# Fitting a minibinder to a DUF4065 protein

How can a binder cover an oily surface without cutting the neighboring charges off from water? This is the problem posed by a DUF4065 domain-containing protein from Bacteroidota, whose largely helical site mixes leucines, methionines and phenylalanines with charged, mostly acidic residues. All structures here are models, and every effect on binding is a computed judgment of the modelled interface, not a measurement.

The target, possibly one domain of the protein: MLSASQVAEYLLGLSRPEVGDTISNLKLQKLLYYCQGLHLAMYGKPLFSEQIFAWNYGPVVAEVYSQYKHFGAKGIDVPDEINTSVFNDEQEELMNDVYELFGQFSALKLMEMTHEESPWRTTAQNSEITHDKMVDYFKTLLNTVDE

The starting binder, 94 residues long: MKEDKAKKARRKFRKMAEGFREFQYIFQRGREDDNPDPEDFREELYEFARAFIKYGSYASRKMFLFYLDQISEYDENIDVSFLKDIFKINVDEQ

In silico complex, binder last:
Amino acid sequence: MLSASQVAEYLLGLSRPEVGDTISNLKLQKLLYYCQGLHLAMYGKPLFSEQIFAWNYGPVVAEVYSQYKHFGAKGIDVPDEINTSVFNDEQEELMNDVYELFGQFSALKLMEMTHEESPWRTTAQNSEITHDKMVDYFKTLLNTVDE
Amino acid sequence: MKEDKAKKARRKFRKMAEGFREFQYIFQRGREDDNPDPEDFREELYEFARAFIKYGSYASRKMFLFYLDQISEYDENIDVSFLKDIFKINVDEQ
Repeated sequence: MLSASQVAEYLLGLSRPEVGDTISNLKLQKLLYYCQGLHLAMYGKPLFSEQIFAWNYGPVVAEVYSQYKHFGAKGIDVPDEINTSVFNDEQEELMNDVYELFGQFSALKLMEMTHEESPWRTTAQNSEITHDKMVDYFKTLLNTVDE
Repeated sequence: MKEDKAKKARRKFRKMAEGFREFQYIFQRGREDDNPDPEDFREELYEFARAFIKYGSYASRKMFLFYLDQISEYDENIDVSFLKDIFKINVDEQ
């Protein structure tokens, strides 16, 4: 089982700040949420162990949010060194695909999207977004509900 | 989820990501060519959008509307309203 911080470092490593492709803390939280939800829908188990909470600005992994909050709204620096040996091929493929698709949205747009998705919408403010809610939604996104 | 189901789900997700990438490629090419007539650009985007509506899920069509909104916010000189009109019928909240 990965930590959310390990996944976050991998995602940050995919960014290219030198050409304007940056990840803010807000965007990072949304990317983590999409990684976890899709991993649950595809493989029936979580990608990382930490809980996701329904905060005012959308789904958040509190531990990772705290880790990077000193960047404020700015792009987070790309880690100097990322240990990719902890990931298997399926995990890396998922994270790459999530970044390819969802990385094209701004942090604000991702927040707006998550506000209209059932996992966040049906979870009380500051409560955990459950795995079951994520599975239910992400299976509909993938057209795999009847499977 | 069993392995065969996981493979199918992963393929569907990749097709979605590839679809967004193909749209971006068409969109970027139209801008780089300094196309004076957006109609050629519009027809290619329209063909893509029709395929997306035909094969996409309700949730993925809503997601595409957010992406179109972002394009409009990024560059006010770019008009994608004709694509939004196609998708609005299928994602309107009730």

The binder faces the site mainly with helices 1 and 3. Each round changes the running best, initially this starting design, and is compared with it.

## Round 1: Phe13→Tyr

What does adding a hydroxyl to this helix 1 ring do? The predicted effect is strongly negative. Phe13 nestles among target Leu38, Met42, Asp97, Val98, Leu101, Phe102 and Leu142, whereas the tyrosine variant cannot be placed reliably. This mostly nonpolar pocket probably lacks the room or a partner for a hydroxyl. Phe13 stays.

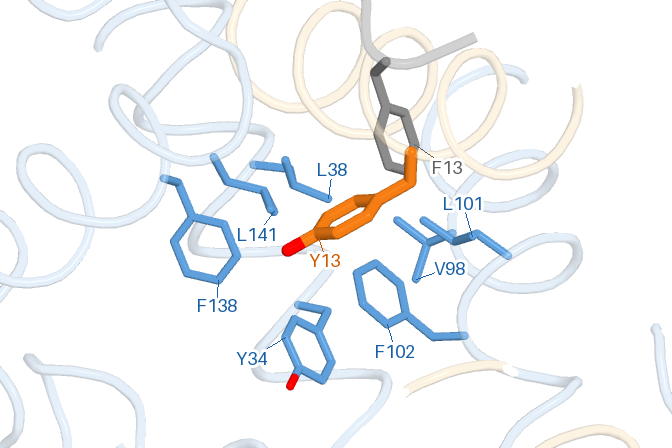
Phe13→Tyr laid onto the earlier pose, with the old side chain gray, the new one orange and target residues, including Leu38, Val98 and Phe102, blue. Only one of the repeated predictions is pictured each time, with dashes for its possible hydrogen bonds; a bond that most other predictions lack is treated as absent in the text.

## Round 2: Ala9→Tyr and Phe66→Tyr

How does a tyrosine on each helix fare? The calculation strongly disfavors the pair, and both are dropped. Ala9 rests on target Met42, while Phe66 lies across target Lys109, Glu112, Met113 and Glu116. With no trustworthy model of the new complex, crowding at position 9 and unwelcome polarity at 66 both remain possible.

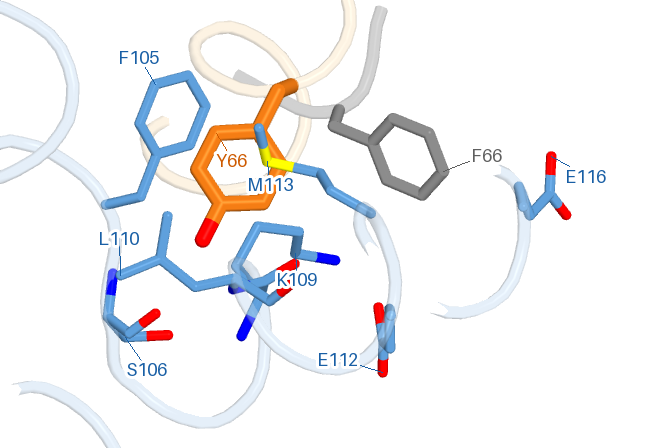
Phe66→Tyr laid onto the earlier pose, near target Lys109, Glu112, Met113 and Glu116.

## Round 3: Arg14→Leu and Phe66→Met

What if a charge and a ring both give way to aliphatic side chains? Predicted affinity is much lower, so neither is kept. Leucine cannot form the salt bridges that Arg14, in helix 1, makes with target Glu93 and Asp97, and methionine lacks the flat face of Phe66. Either loss could matter, but the variant's placement is too uncertain to say.

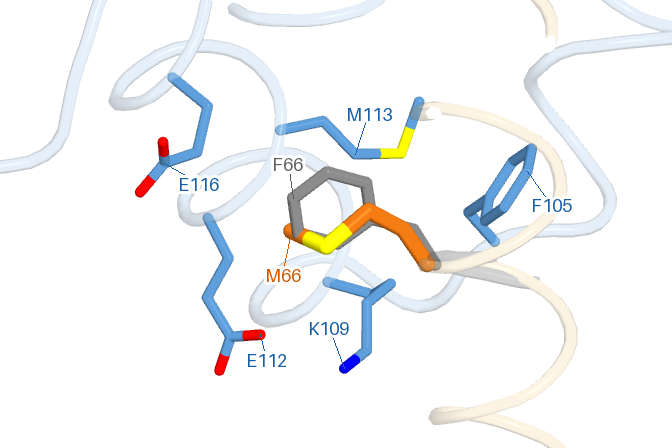
Phe66→Met beside target Lys109, Glu112 and Met113.

## Round 4: Glu93→Gln

Does neutralizing the binder's own Glu93, in helix 4, matter? The prediction is essentially unchanged. Neither side chain holds a steady contact with the target, which likely explains the indifference, although binder Ala59 loses touch with target Tyr137. The starting design remains the running best.

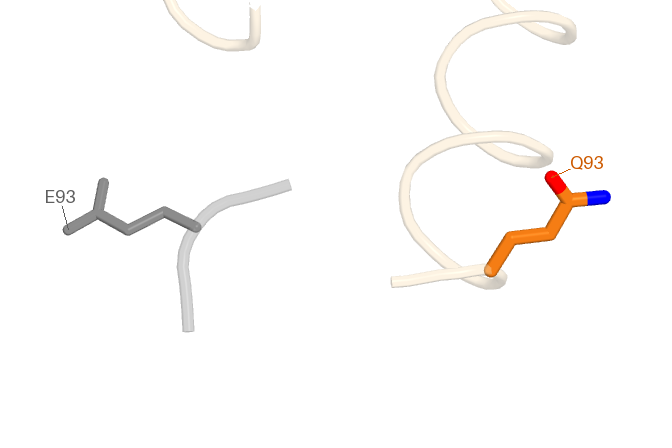
Glu93→Gln, with the old binder laid onto the new pose and no target residue close enough to draw.

## Round 5: Ser60→Met and Tyr74→Arg

What comes of these two changes in helix 3? The predicted effect is positive, and both are carried forward. Methionine, like serine, only grazes target Leu141, and neither residue at 74 engages the target consistently. The contacts explain neither the gain nor which change supplies it.

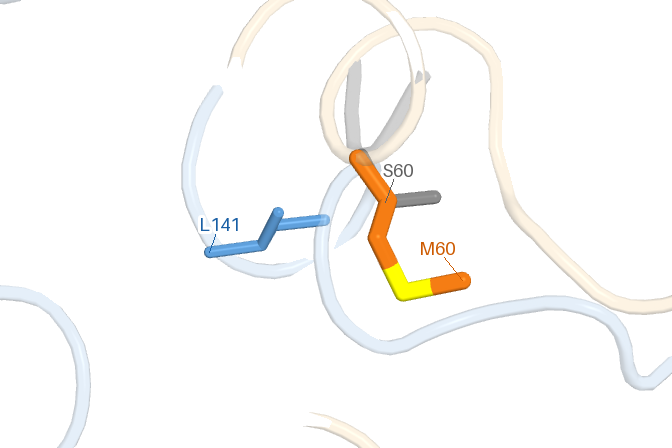
Ser60→Met next to target Leu141.

## Round 6: Ala6→Leu and Lys62→Gln

How does added bulk in helix 1 combine with a lost charge in helix 3? The pair is heavily disfavored by the calculation and is discarded. Ala6 sits against target Tyr43, and Lys62 forms a salt bridge with target Glu116. The variant finds no dependable binding position, perhaps because leucine crowds the tyrosine or because glutamine cannot balance the acid's charge.

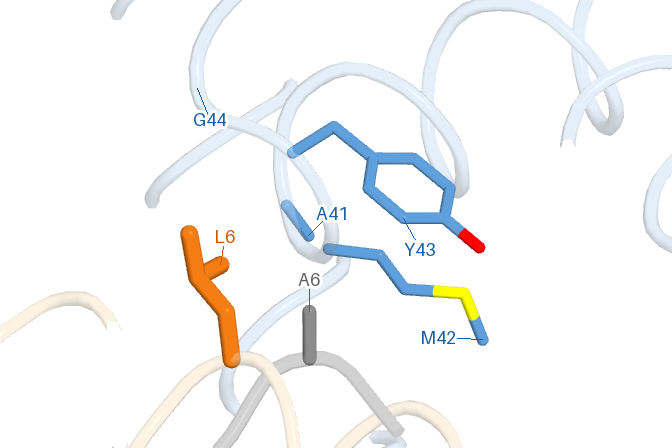
Ala6→Leu near target Met42 and Tyr43.

## Round 7: Ala17→Val

What do two extra methyl groups do at this helix 1 position? Predicted affinity is higher, and Val17 joins the running best. Alanine touches target Glu100 and Leu101; valine keeps both and also reaches Asp97. Binder Ala9 picks up contact with target Met42, and Phe13 with target Leu94. The small branched side chain seems to fill spare room and seat the helix more snugly.

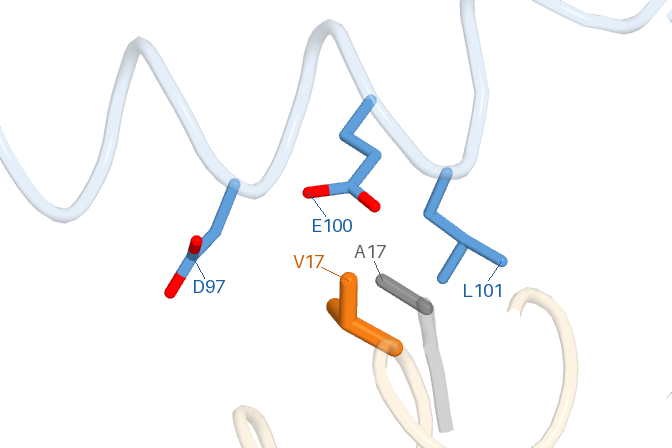
Ala17→Val beside target Asp97, Glu100 and Leu101.

## Round 8: Gln70→Ser

Can a shorter polar side chain serve here in helix 3? The predicted effect is negative. Gln70 hydrogen-bonds to the backbone of target Gln104 and Ser106 and leans on Phe105 and Lys109, while serine merely brushes Lys109. Serine can form hydrogen bonds too, but apparently lacks the reach. Glutamine is retained.

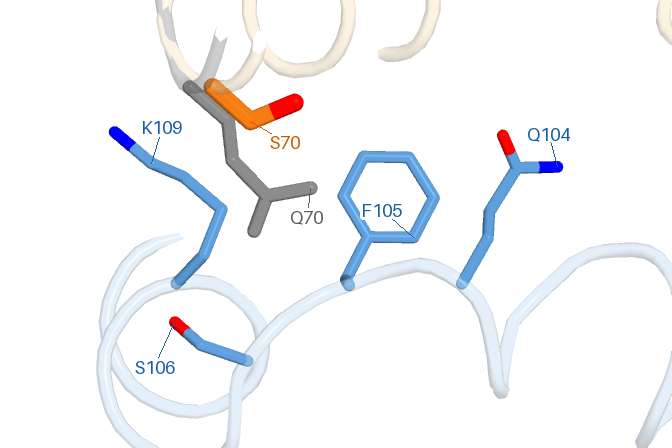
Gln70→Ser with target Gln104, Phe105, Ser106 and Lys109.

## Round 9: Phe20→Leu and Arg74→Ser

What happens when these two side chains shrink? The calculation disfavors the combination, leaving the running best as it is. In helix 1, Leu20 keeps the ring's contact with target Leu101 and adds Gln104, but binder Met16 and Val17 both lose Leu101. Ser74 gives up arginine's faint contact with target Gln104, Phe105 and Ser106. Poorer coverage of Leu101 is a plausible cause, though the changes cannot be separated.

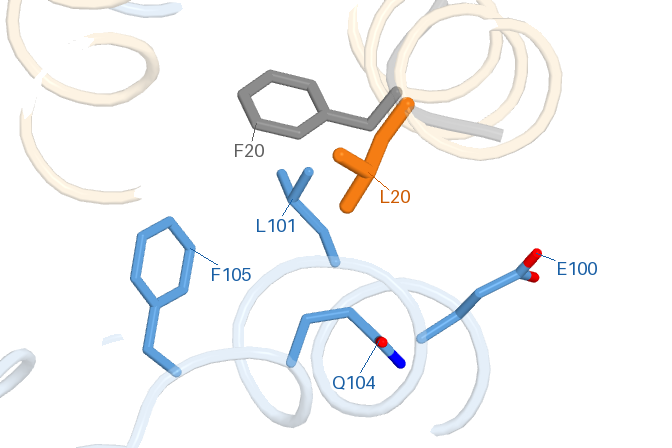
Phe20→Leu near target Leu101, Gln104 and Phe105.

## Round 10: Phe20→Leu and Asp69→Ala

And if the same leucine comes with an alanine in helix 3? Predicted affinity is far lower, and both are set aside. Leu20 again meets target Leu101 and Gln104, and binder Met16 again loses Leu101. Position 69 only skims target Lys109 either way. Binder Arg10 gains contact with target Asp97, and Arg14 a salt bridge to target Glu100, evidently without compensating. Suspicion falls on Leu20, though it is never tested alone.

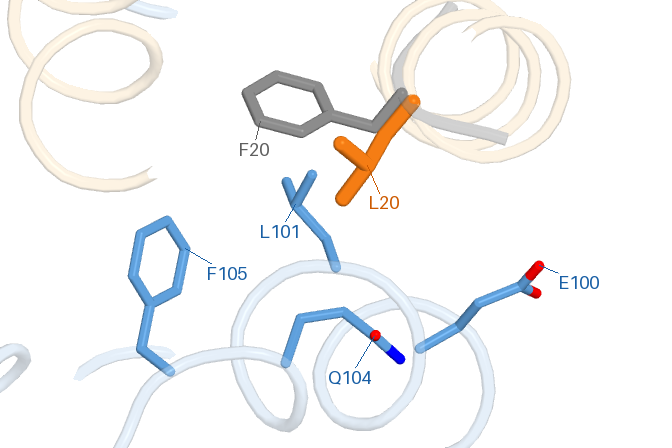
Phe20→Leu with target Glu100, Leu101, Gln104 and Phe105.

## Round 11: Phe13→Ile

Can a branched hydrocarbon stand in for this ring? The change is disfavored by the calculation, and Phe13 remains. Isoleucine keeps target Leu38, Met42, Asp97 and Leu142 but misses Leu94, Val98, Leu101 and Phe102. Binder Ala9 and Lys12 gain target Leu142, while Arg14 and Val17 no longer press on target Asp97. Together with the tyrosine result, this suggests a pocket that needs a full-sized, wholly nonpolar ring.

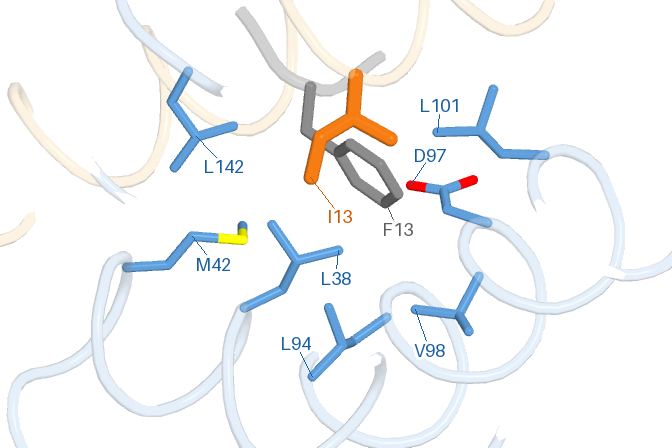
Phe13→Ile among target Leu38, Met42, Val98, Leu101 and Leu142.

## Round 12: Lys5→Arg and Gly56→Ala

What follows from conservative changes in helix 1 and a loop? The calculation favors them, and both enter the running best. Arg5 touches target Glu147 more lightly than lysine does, and Ala56 comes just within reach of target Asn143. Binder Arg10 settles against target Tyr43, while Met63 loses target Leu101. These shifts offer no clear explanation. Alanine may stiffen the loop, but its share is unknown.

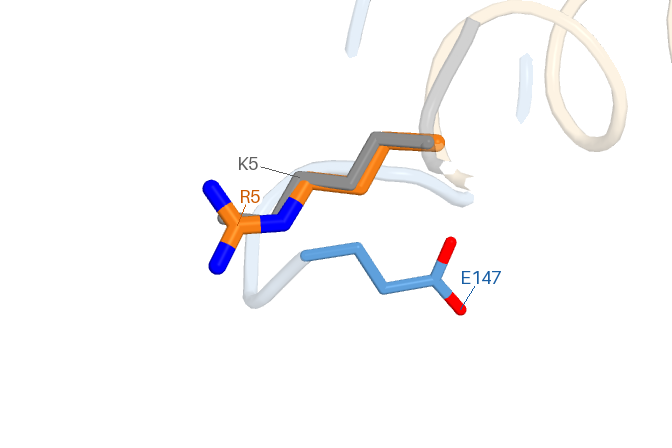
Lys5→Arg near target Glu147.

## Round 13: Ala9→Asp

How is an acid received at this helix 1 position? Predicted affinity is about the same, so Ala9 is kept. Aspartate still meets target Met42 and adds Leu142, and binder Tyr55 gains a backbone hydrogen bond with target Val145. However, binder Lys8 loses its salt bridge to target Glu147, and Lys12 its hydrogen bond to the backbone of target Asn143. The gains and losses may cancel.

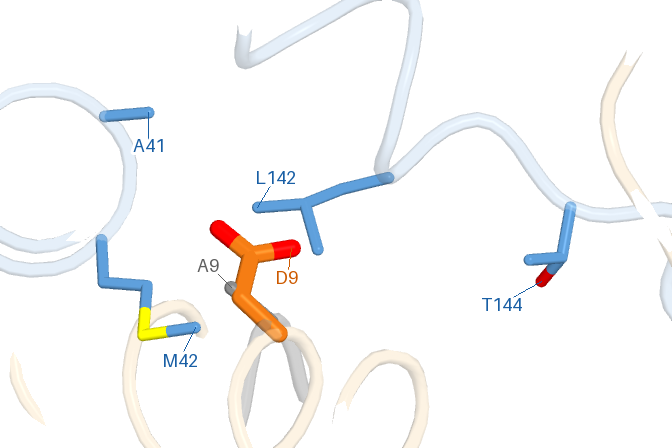
Ala9→Asp beside target Met42 and Leu142.

## Round 14: Arg10→Tyr and Phe66→Trp

What about a new aromatic residue on each helix? The predicted effect is sharply negative, and neither is adopted. Arg10 hydrogen-bonds to target Tyr43 and pairs with Glu90; tyrosine instead touches Met42 and hydrogen-bonds to Asp97. Trp66 keeps the same neighbors as phenylalanine. Binder Lys8 and Lys12 lose the same links as in round 13. Losing arginine's partners could be the cause, but a poor tryptophan fit is not excluded.

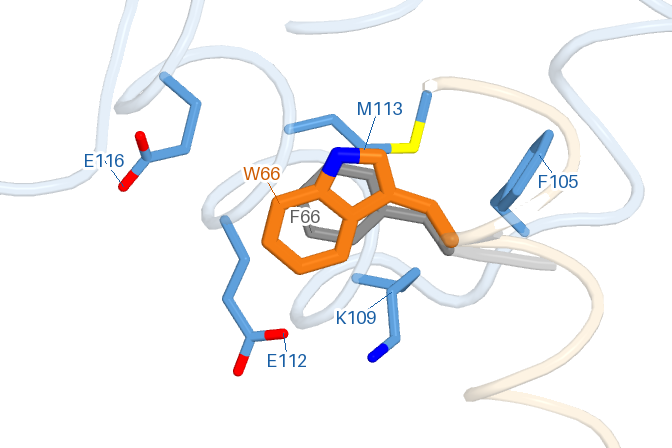
Phe66→Trp against target Lys109, Glu112, Met113 and Glu116.

## Round 15: Ser57→Val

How does a nonpolar side chain fare at this loop position? Predicted affinity is lower, so serine stays. Ser57 hydrogen-bonds to the backbone of target Leu141. Valine touches Leu141 and Thr144 but has no hydroxyl to offer. The Lys8 and Lys12 links disappear again, while binder Met63 gains target Leu101 and Phe105. Since those links also vanish without penalty in round 13, the missing serine hydrogen bond is the likelier cause.

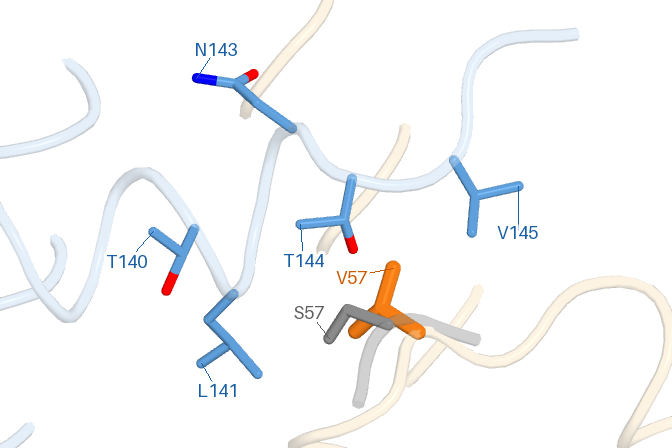
Ser57→Val near target Leu141, Asn143 and Thr144.

## Round 16: Met60→Asn and Glu73→Asp

What do an amide and a shorter acid do in helix 3? The calculation disfavors this pair, and it is not kept. Asn60 replaces methionine's glancing contact with a hydrogen bond to the backbone of target Leu141, and Asp73 preserves the salt bridge to target Lys109. The contacts leave the decline unexplained.

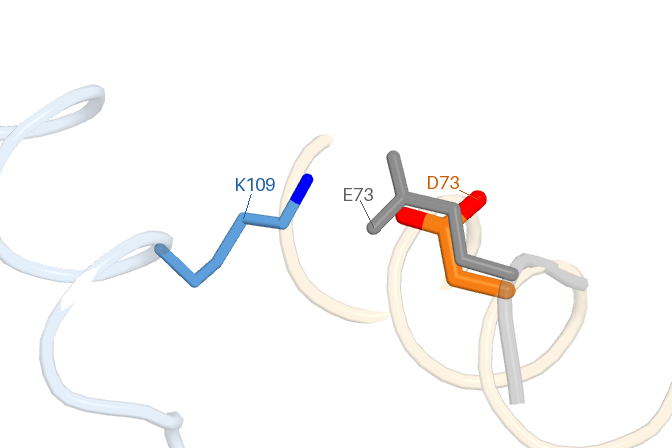
Glu73→Asp beside target Lys109.

## The resulting design

The best design overall comes from round 12 and carries Lys5→Arg, Ala17→Val, Gly56→Ala, Ser60→Met and Tyr74→Arg. Its interface is modelled with confidence, and the calculation strongly favors it over the start.

Its sequence: MKEDRAKKARRKFRKMVEGFREFQYIFQRGREDDNPDPEDFREELYEFARAFIKYASYAMRKMFLFYLDQISERDENIDVSFLKDIFKINVDEQ

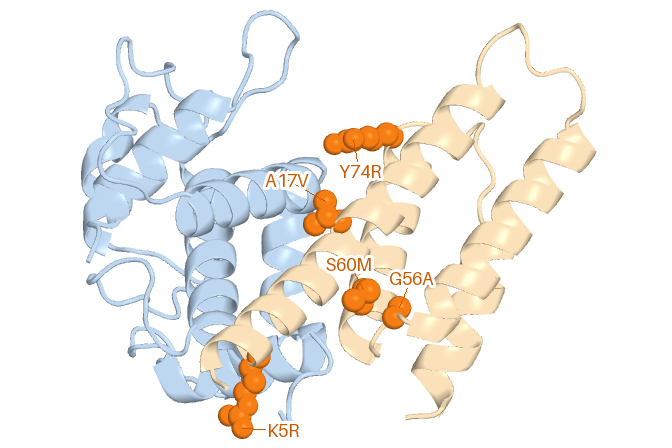
The final complex, with the target pale blue, the binder pale orange and the side chains that differ from the start as orange spheres.

## What does this target want from a binder?

The predictions favor a nonpolar core bordered by polar partners. Single changes give the clearest evidence: phenylalanine at binder position 13 for the pocket around target Leu38, Val98 and Phe102, and valine over alanine at 17 beside target Leu101. They also favor serine at 57 and the long amide of glutamine at 70, both hydrogen-bonding to target backbone.

Paired changes support, less firmly, keeping Phe20 and Phe66, a small residue at 6, and Arg10, Arg14 and Lys62 opposite the target's acids. Arg5 with Ala56, and Met60 with Arg74, are favored as pairs despite little direct contact.

The calculations argue against adding a hydroxyl or removing the ring at 13, shortening Gln70, and making position 57 nonpolar. Trading away the positive charges that face the target's acids also looks risky, and an extra contact is not in itself a sign of higher predicted affinity.